A phenylalanine on one of the target's helices offers an exposed aromatic ring to a binder, with a cluster of arginines and a histidine-rich stretch nearby. The target is an ArsR family transcriptional regulator from Natronomonas, or possibly one domain of it, and the binder is a nanobody. All structures and binding effects described here come from calculation, not experiment.

Target sequence: MPDETELTEGDAGEPRWDEGALDAVSSPDALFRALANRTRRRVLGYLLEREDATFEELIDILTGWVASEGVVVGPDERRQLEIRLYHHHLPLLADSGLVAYDREEMEIRLETVPDAVADLIRFSTRIEQPPESE

Starting nanobody: QVQLVESGGGLVQAGGSLRLSCAASGIISGISLMGWYRQAPGKERELVAGIVIEIGLTYYADSVKGRFTISRDNAKNTVYLQMNSLKPEDTAVYYCAATADDPDDTTYWGQGTQVTVSS

Co-folded model of the target and the binder:
């Protein structure tokens, strides 16, 4: 659980660990780099709608995207995606202050971001969605 | 493997303009990001401008917004940085960079080109 400060203080808006998230969202180049990769854009777009997800949910969603493009995702392809998500993409997103990963709960969630950042995430993912979604 | 060749740097008076070019060769269709970084003596390398190839999203550092414009020519695999209203603070080595859409976000760097802005 939170090891530095009482988590119940998070809703009061003042726990010390929240300061890291504010620092990260003030780094526009980190946000730009986070949005450069298709897998990260899909993760962020999903979390923007759901606020949180388990690692397994993210893998299911990502494999669903690949499958919707006509590619069969077998066990090896799924394993490679798991490796990339766990060892590269999630650490990069966390270092950018965009997500938090609770290893005990196995849960990833979108950090609180300014509306302008949320709008940028939405823009970056609209090109990938079928037009029928609006 | 990707190789990046920069050109267009040089000495220019404050208020002047320069256009940097970065020609990419051996590019694999998996390049996701191209952009320009700069590093002044004693400072950390900073991203100045970039473009996400797949979606066309552009980025500019606050210090260059309205003065610098990134563009690309897909037919030549070339990215340009038009630098207007140059200031002495823009003096730095400018590096072209290209990032692959792979598990490690592999980044390829150009050799760097010196831009010096004098009064």
């Amino acid at each position: 659980m939170p090891d530095e400060t009482e988590l119940t203080e998070g809703d009061a808006g003042e726990p010390r660990w929240d300061e890291g998230a504010l620092d990260a969202v003030s780094s526009p180049d980190a946000l730009f780099r986070a949005l450069a990769n298709r897998t990260r854009r899909r993760v962020l777009g999903y979390l923007l709608e759901r606020e949180d997800a388990t690692f397994e949910e993210l893998i299911d969603i990502l494999t669903g995207w690949v499958a919707s493009e006509g590619v069969v995702v077998g066990p090896d392809e799924r394993r490679q995606l798991e490796i990339r998500l766990y060892h590269h993409h999630l650490p990069l997103l966390a270092d950018s202050g965009l997500v938090a990963y609770d290893r005990e709960e196995m849960e990833i969630r979108l950090e609180t971001v300014p509306d302008a950042v949320a709008d940028l995430i939405r823009f970056s993912t609209r090109i990938e969605q079928p037009p029928e979604s609006e | 493997q990707v190789q990046l060749v920069e050109s267009g740097g040089g000495l220019v008076q404050a208020g002047g303009s320069l256009r940097l070019s970065c020609a990419a060769s051996g590019i694999i269709s998996g390049i996701s990001l191209m952009g320009w970084y700069r590093q002044a003596p004693g400072k950390e390398r900073e991203l100045v401008a970039g473009i996400v190839i797949e979606i066309g999203l552009t980025y500019y550092a606050d210090s260059v917004k309205g003065r610098f414009t990134i563009s690309r020519d897909n037919a030549k695999n070339t990215v340009y940085l038009q630098m207007n209203s140059l200031k002495p603070e823009d003096t730095a080595v400018y590096y072209c960079a290209a990032t692959a859409d792979d598990p490690d976000d592999t980044t390829y760097w150009g050799q760097g080109t010196q831009v010096t802005v004098s009064s």

Numbering runs sequentially along each chain, without an antibody scheme. In the starting model, the nanobody's Leu33 (CDR1), Leu47 (framework) and Val52, Leu57 and Tyr59 (CDR2) gather around that phenylalanine, target Phe32. Binder Glu54 pairs with target Arg38 and Arg41, while CDR3 reaches target Asn37, Arg40, Arg84 and His88. Every edit is made in the nanobody, and each variant is built on and compared with the current lead, initially the starting design.

Asp105Gly, in CDR3, leaves computed binding about the same. The aspartate forms a salt bridge with target Arg40 and a hydrogen bond with His88, whereas glycine only grazes target Arg33. Binder Asp101 takes over the bridge to Arg40, which may offset the loss. The edit is not kept.

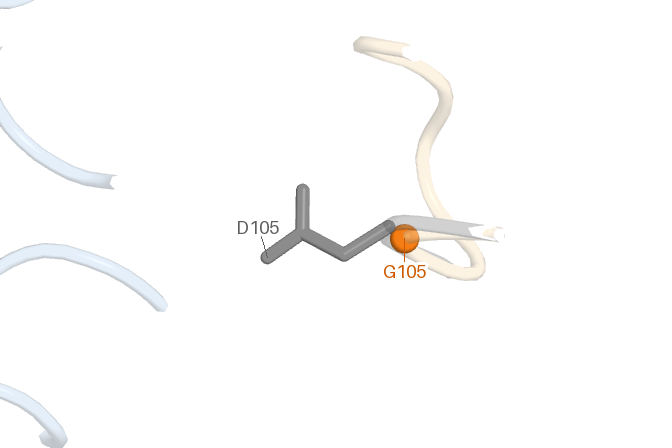
Asp105Gly with no target residue close enough to draw, in the close-up colours of gray for the old side chain, orange for the new and blue for the target. Each close-up shows one of several predicted models, with close polar atoms joined by dashes; the discussion ignores those that don't recur across predictions.

The predicted effect of Ser32Trp/Leu57Ile is negative. In CDR1, tryptophan lies against target Ala36 and Arg41, where serine hardly reaches Ala36. In CDR2, isoleucine keeps target Leu120 and adds Trp17 and Phe123, but gives up Phe32. Leaving that ring or accommodating the bulky indole could be the cost; the pairing does not tell them apart.

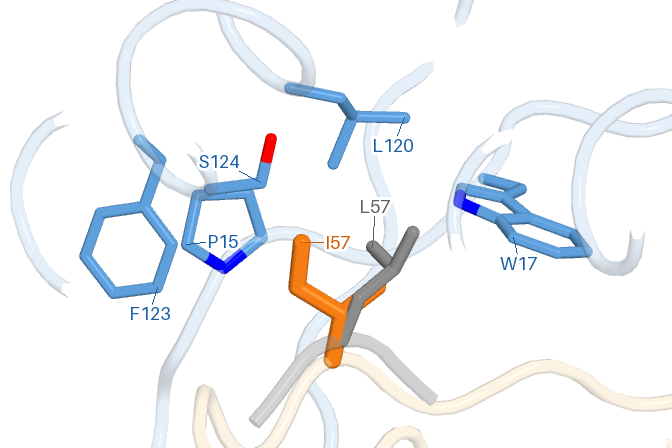
Leu57Ile with target Trp17, Leu120 and Phe123.

With Tyr59Thr, in CDR2, computed binding holds roughly level and the lead stands. Tyrosine spans target Pro28, Asp29 and Phe32, while the shorter threonine reaches only Phe32, and binder Leu47 and Leu57 both come off that ring. Despite the thinner packing, an aromatic side chain appears dispensable here.

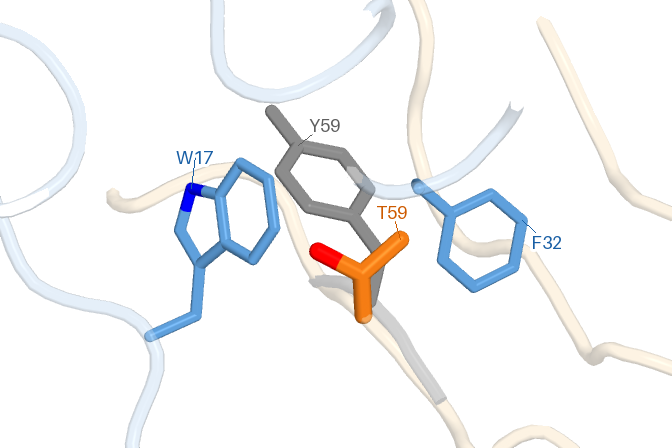
Tyr59Thr with target Trp17 and Phe32.

Computed binding goes down with Ile55Glu/Tyr59Arg, and the complex can no longer be modelled with confidence. In the lead, Ile55 of CDR2 rests on target Arg41, Ser124 and Ile127, and Tyr59 covers the patch around target Pro28. Both edits put charge into packing positions, but without a reliable structure neither can be singled out.

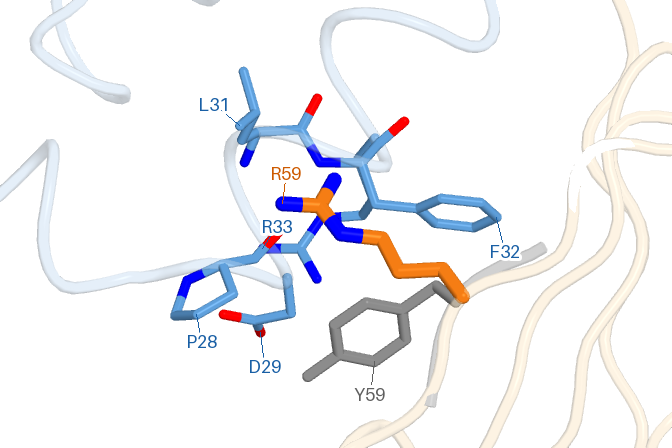
Tyr59Arg overlaid on the earlier pose, with target Pro28, Asp29 and Phe32.

Asp104Gly has an essentially neutral predicted effect and is set aside. This CDR3 aspartate only brushes target His88, and glycine makes no lasting contact, so in this pose there seems little to lose.

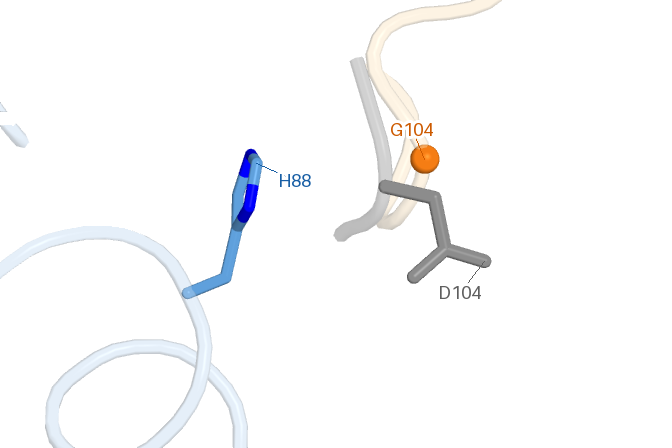
Asp104Gly with target His88.

For Asp102Arg, also in CDR3, the predicted effect is positive, and the variant becomes the current lead. The aspartate scarcely meets target Asn37, and the arginine has no stable partner. The pose shifts, with binder Asp104 settling against target His88 and binder Pro103 losing its backbone hydrogen bond to it. Reversing a charge in this aspartate-rich loop may alter how it sits, but no direct contact explains the gain.

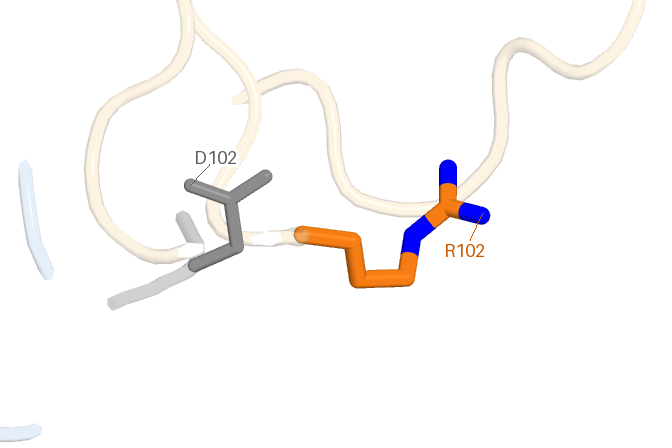
Asp102Arg, with no target residue near enough to be drawn.

Ile28Thr/Gly56Ser sends computed binding up, and both edits are carried forward. Neither position, in CDR1 and CDR2 respectively, holds a steady target contact before or after. The pose moves again, and binder Leu47 packs against target Asp29. The benefit is presumably indirect and cannot be assigned to either edit.

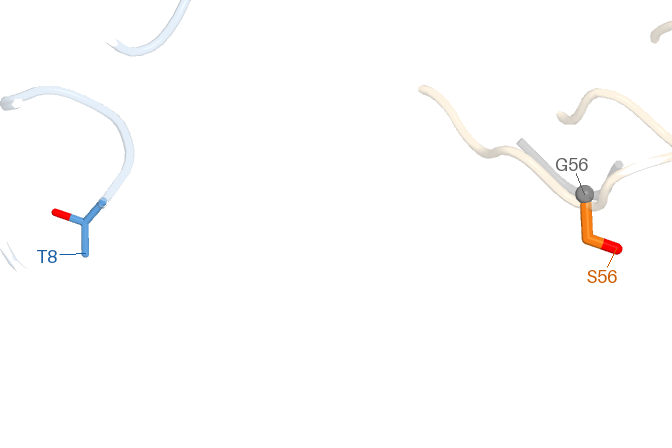
Gly56Ser with target Thr8.

Tyr59Phe makes little difference to computed binding and is not adopted. Although the pose shifts, phenylalanine covers target Pro28 and Phe32 just as tyrosine does, suggesting that the hydroxyl contributes little.

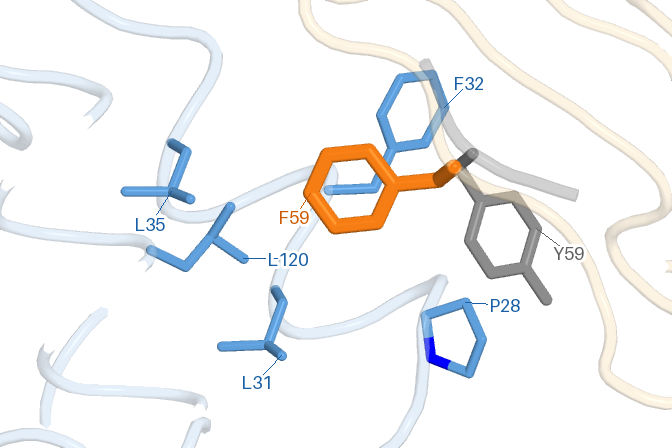
Tyr59Phe with target Pro28, Leu31 and Phe32.

The predicted effect of Leu33Gln/Tyr59Glu is strongly negative. Glutamine retains the leucine's contacts with target Phe32 and Ala36 but loses target Arg33, and glutamate keeps Phe32 but loses target Pro28. Two polar groups now border the target's aromatic ring, and the carboxylate occupies a position near acidic target Asp29. Either poorly solvated polar atoms or charge repulsion could contribute.

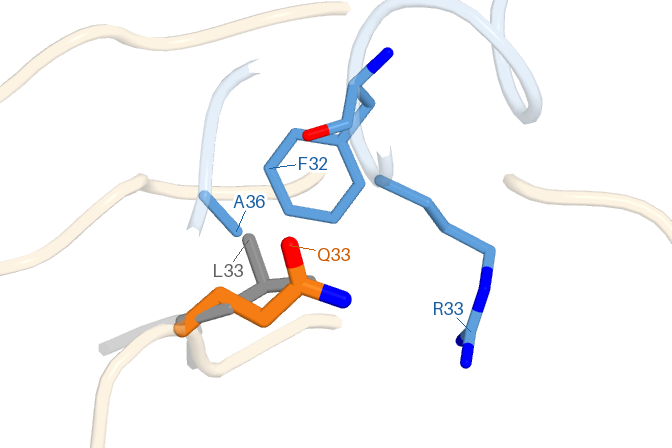
Leu33Gln with target Phe32, Arg33 and Ala36.

With Leu33Met/Leu57Phe, computed binding goes down. Methionine stays on target Phe32 and Ala36 but lets go of target Arg33. Phenylalanine adds target Phe32 and Leu35 to the leucine's contact with Leu120, and in the shifted pose binder Ser32 hydrogen-bonds to the backbone of target Ala36. These contacts do not account for the decline, a reminder that more hydrophobic contact need not mean a better fit.

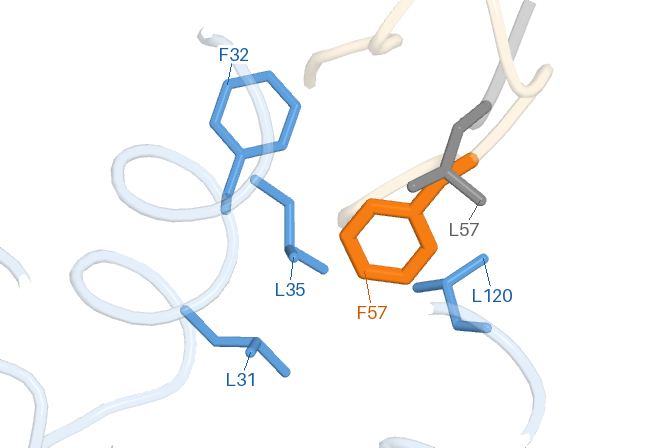
Leu57Phe with target Phe32, Leu35 and Leu120.

Val52Ile/Tyr59Arg has a positive predicted effect and becomes the current lead. Isoleucine, one carbon larger than valine, keeps target Phe32 and Ala36 and extends to Leu35. Arginine preserves the tyrosine's packing on target Pro28 and Phe32, adds Leu22, and forms salt bridges with Asp23 and Asp29. Its long aliphatic stem and charged tip suit a hydrophobic patch edged with acids.

The pose shifts too: binder Leu57 meets target Trp17 and Phe32, and framework Lys65 pairs with target Asp23, while binder Leu47 and Asp104 leave target Asp29 and His88, respectively. The two edits share the credit. Since arginine can be accommodated at 59, Ile55Glu becomes the likelier cause of the earlier setback, although the background differs.

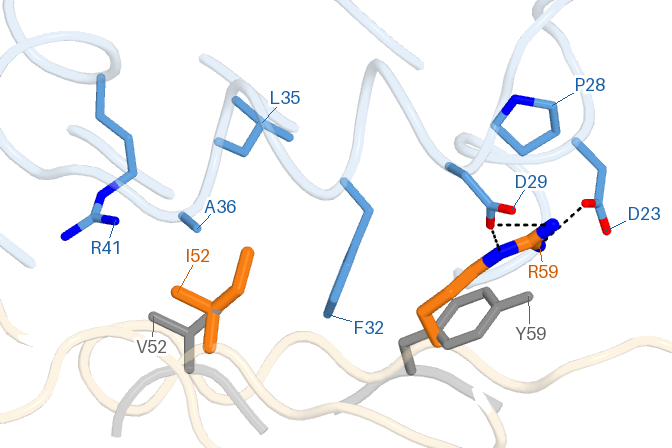
Tyr59Arg/Val52Ile with target Asp23, Pro28, Asp29, Phe32, Leu35 and Ala36.

Computed binding is about level after Thr58Ile/Asp104Tyr, so the lead is retained. Position 58, in CDR2, only skims target Leu22 and Phe32 with either side chain. Binder Asp104 by now has a salt bridge to target Arg84 and a hydrogen bond to His89. Tyrosine exchanges these for packing on target Arg84 and His88, apparently an even trade.

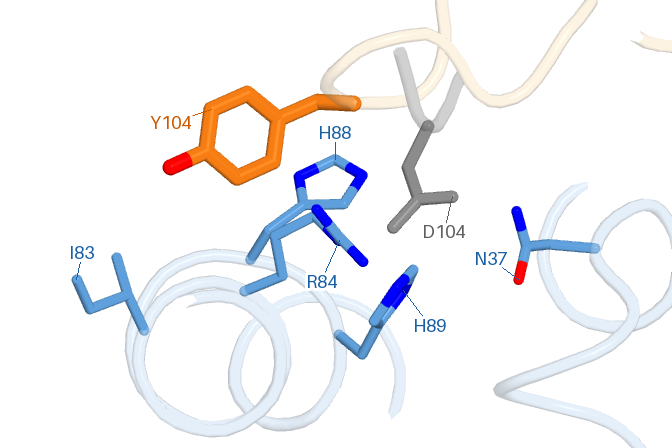
Asp104Tyr with target Arg84, His88 and His89.

Ser56Leu/Asp101Lys drives computed binding sharply down and yields no dependable pose. In the lead, Ser56 lies at the fringe of target Glu14 and Trp17, and Asp101 of CDR3 forms a salt bridge with target Arg38. Lysine would turn that attraction into repulsion, a plausible cause, though the larger leucine may also interfere.

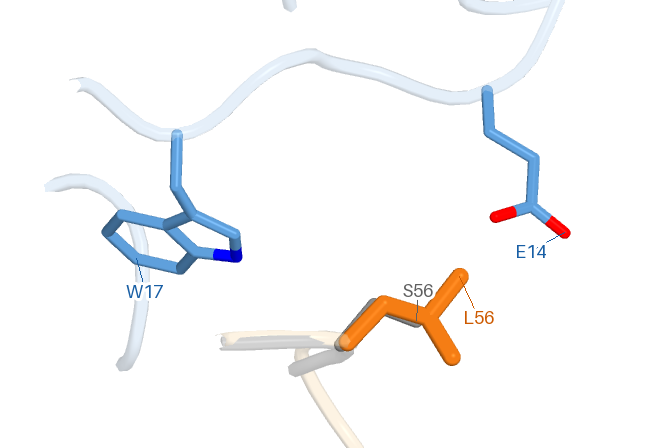
Ser56Leu overlaid on the earlier pose, with target Glu14 and Trp17.

For Ile52Tyr the predicted effect is strongly negative, and the binder cannot be placed with confidence. Isoleucine nestles against target Phe32, Leu35 and Ala36. A space that accepts valine or isoleucine is probably too tight for a rigid ring tipped with a hydroxyl.

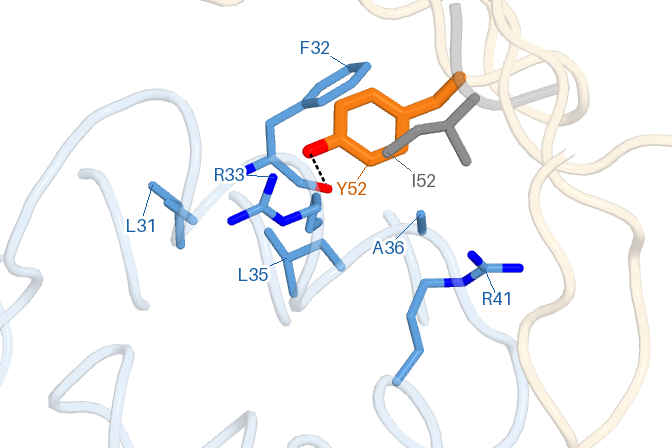
Ile52Tyr with target Phe32, Leu35 and Ala36.

Asp105His takes computed binding a long way down. Histidine packs on target His88 and Leu92 but loses the aspartate's salt bridge to Arg40 and hydrogen bond to His88. As the pose shifts, binder Arg59 parts from target Leu22 and Asp23, and binder Leu57 from target Phe32. Glycine was tolerated here in the starting design, so the missing charge alone may not explain the drop. The bulkier ring may displace the binder, and this time no other residue picks up target Arg40.

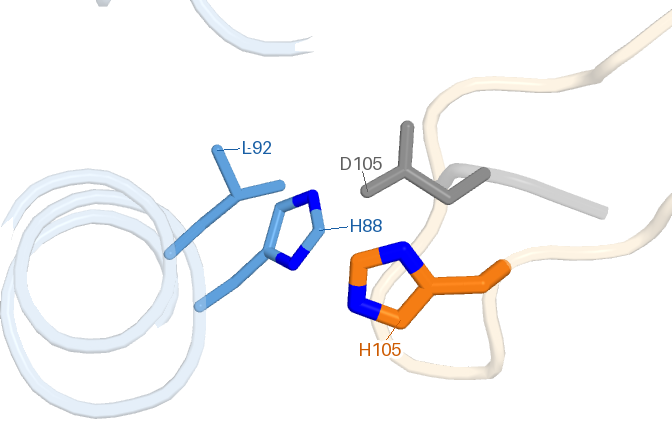
Asp105His with target His88 and Leu92.

Ser32Ile/Ile52Asn has a large negative predicted effect. The nanobody adopts a different pose, with its new Ile32 on target His88 rather than near Ala36, and Asn52 hydrogen-bonded to the backbone of target His87. Position 52 thus abandons target Phe32, Leu35 and Ala36. This fits a need for a compact nonpolar side chain there, although the CDR1 edit may contribute.

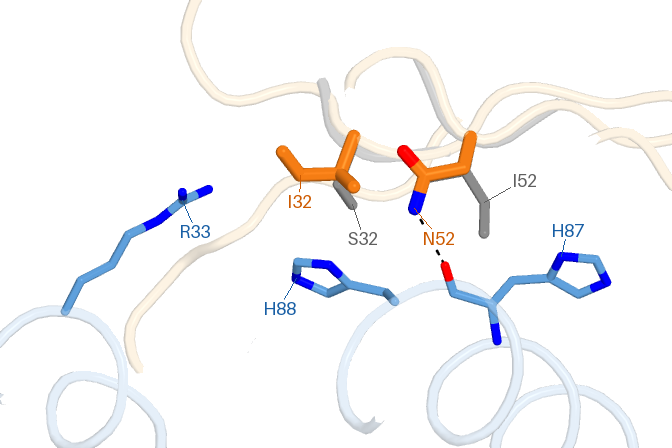
Ile52Asn/Ser32Ile with target Arg33, His87 and His88.

Thr58Phe leaves computed binding essentially unmoved and is not kept. Threonine has only glancing contact with target Glu19, Leu22 and Phe32, while phenylalanine reaches target Pro15 in a loop. This peripheral packing seems to add little.

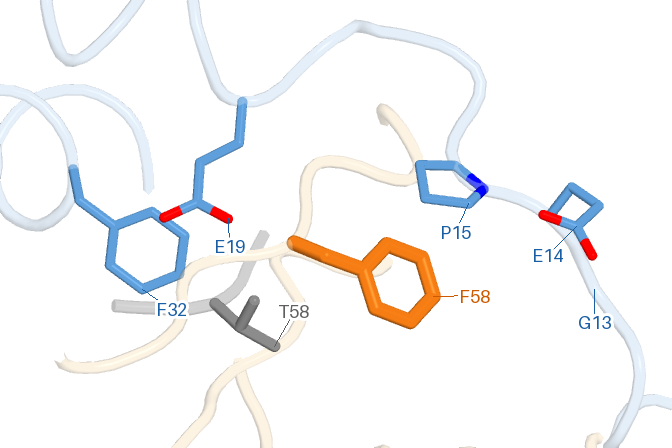
Thr58Phe with target Pro15, Glu19 and Phe32.

The predicted effect of Leu33Ser/Gly50Ser is roughly neutral, and the lead is unchanged. The pose, however, is different. Binder position 33 leaves target Phe32 and Ala36 to hydrogen-bond and pack with His88, while position 50, in CDR2, moves from the edge of target Phe32 to the edge of His87. A similar result in another arrangement does not show that the leucine is dispensable in the lead's pose.

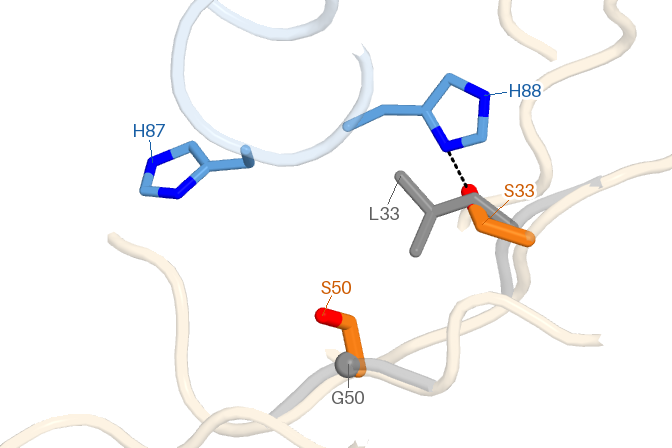
Leu33Ser/Gly50Ser with target His87 and His88.

The best design overall carries Ile28Thr/Val52Ile/Gly56Ser/Tyr59Arg/Asp102Arg. Its computed binding is far above that of the start, and its interface is modelled with confidence.

Final nanobody: QVQLVESGGGLVQAGGSLRLSCAASGITSGISLMGWYRQAPGKERELVAGIIIEISLTRYADSVKGRFTISRDNAKNTVYLQMNSLKPEDTAVYYCAATADRPDDTTYWGQGTQVTVSS

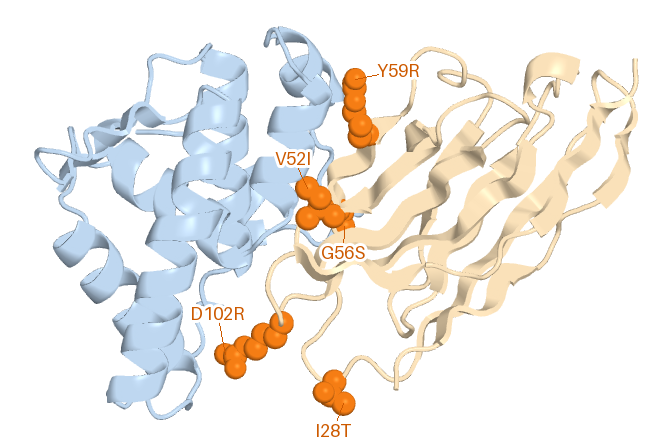
The whole final complex, with the target pale blue, the binder pale orange and the side chains that differ from the start as orange spheres.

For this target, the predictions favor compact aliphatic side chains around its Phe32, Leu35 and Ala36, supplied by binder Leu33, Ile52 and Leu57, with Ile55 alongside on target Arg41, Ser124 and Ile127. Around that core they favor complementary charges. Binder Arg59 and Lys65 face the acidic edge formed by target Asp23 and Asp29, while binder Glu54, Asp101 and Asp105 meet the basic cluster of target Arg38, Arg40 and Arg41. Binder positions 58 and 104 are permissive, and Arg102 and the Thr28/Ser56 pair appear to help indirectly.

The clearest things to avoid, each tested alone, are tyrosine at binder position 52 and histidine at 105. Paired edits also caution against asparagine at 52, glutamate at 55 or 59, lysine at 101, and replacing Leu33 or Leu57. Added bulk brings no reliable predicted gain; the models prefer a close nonpolar fit on the target's phenylalanine, with matching charges at its rim.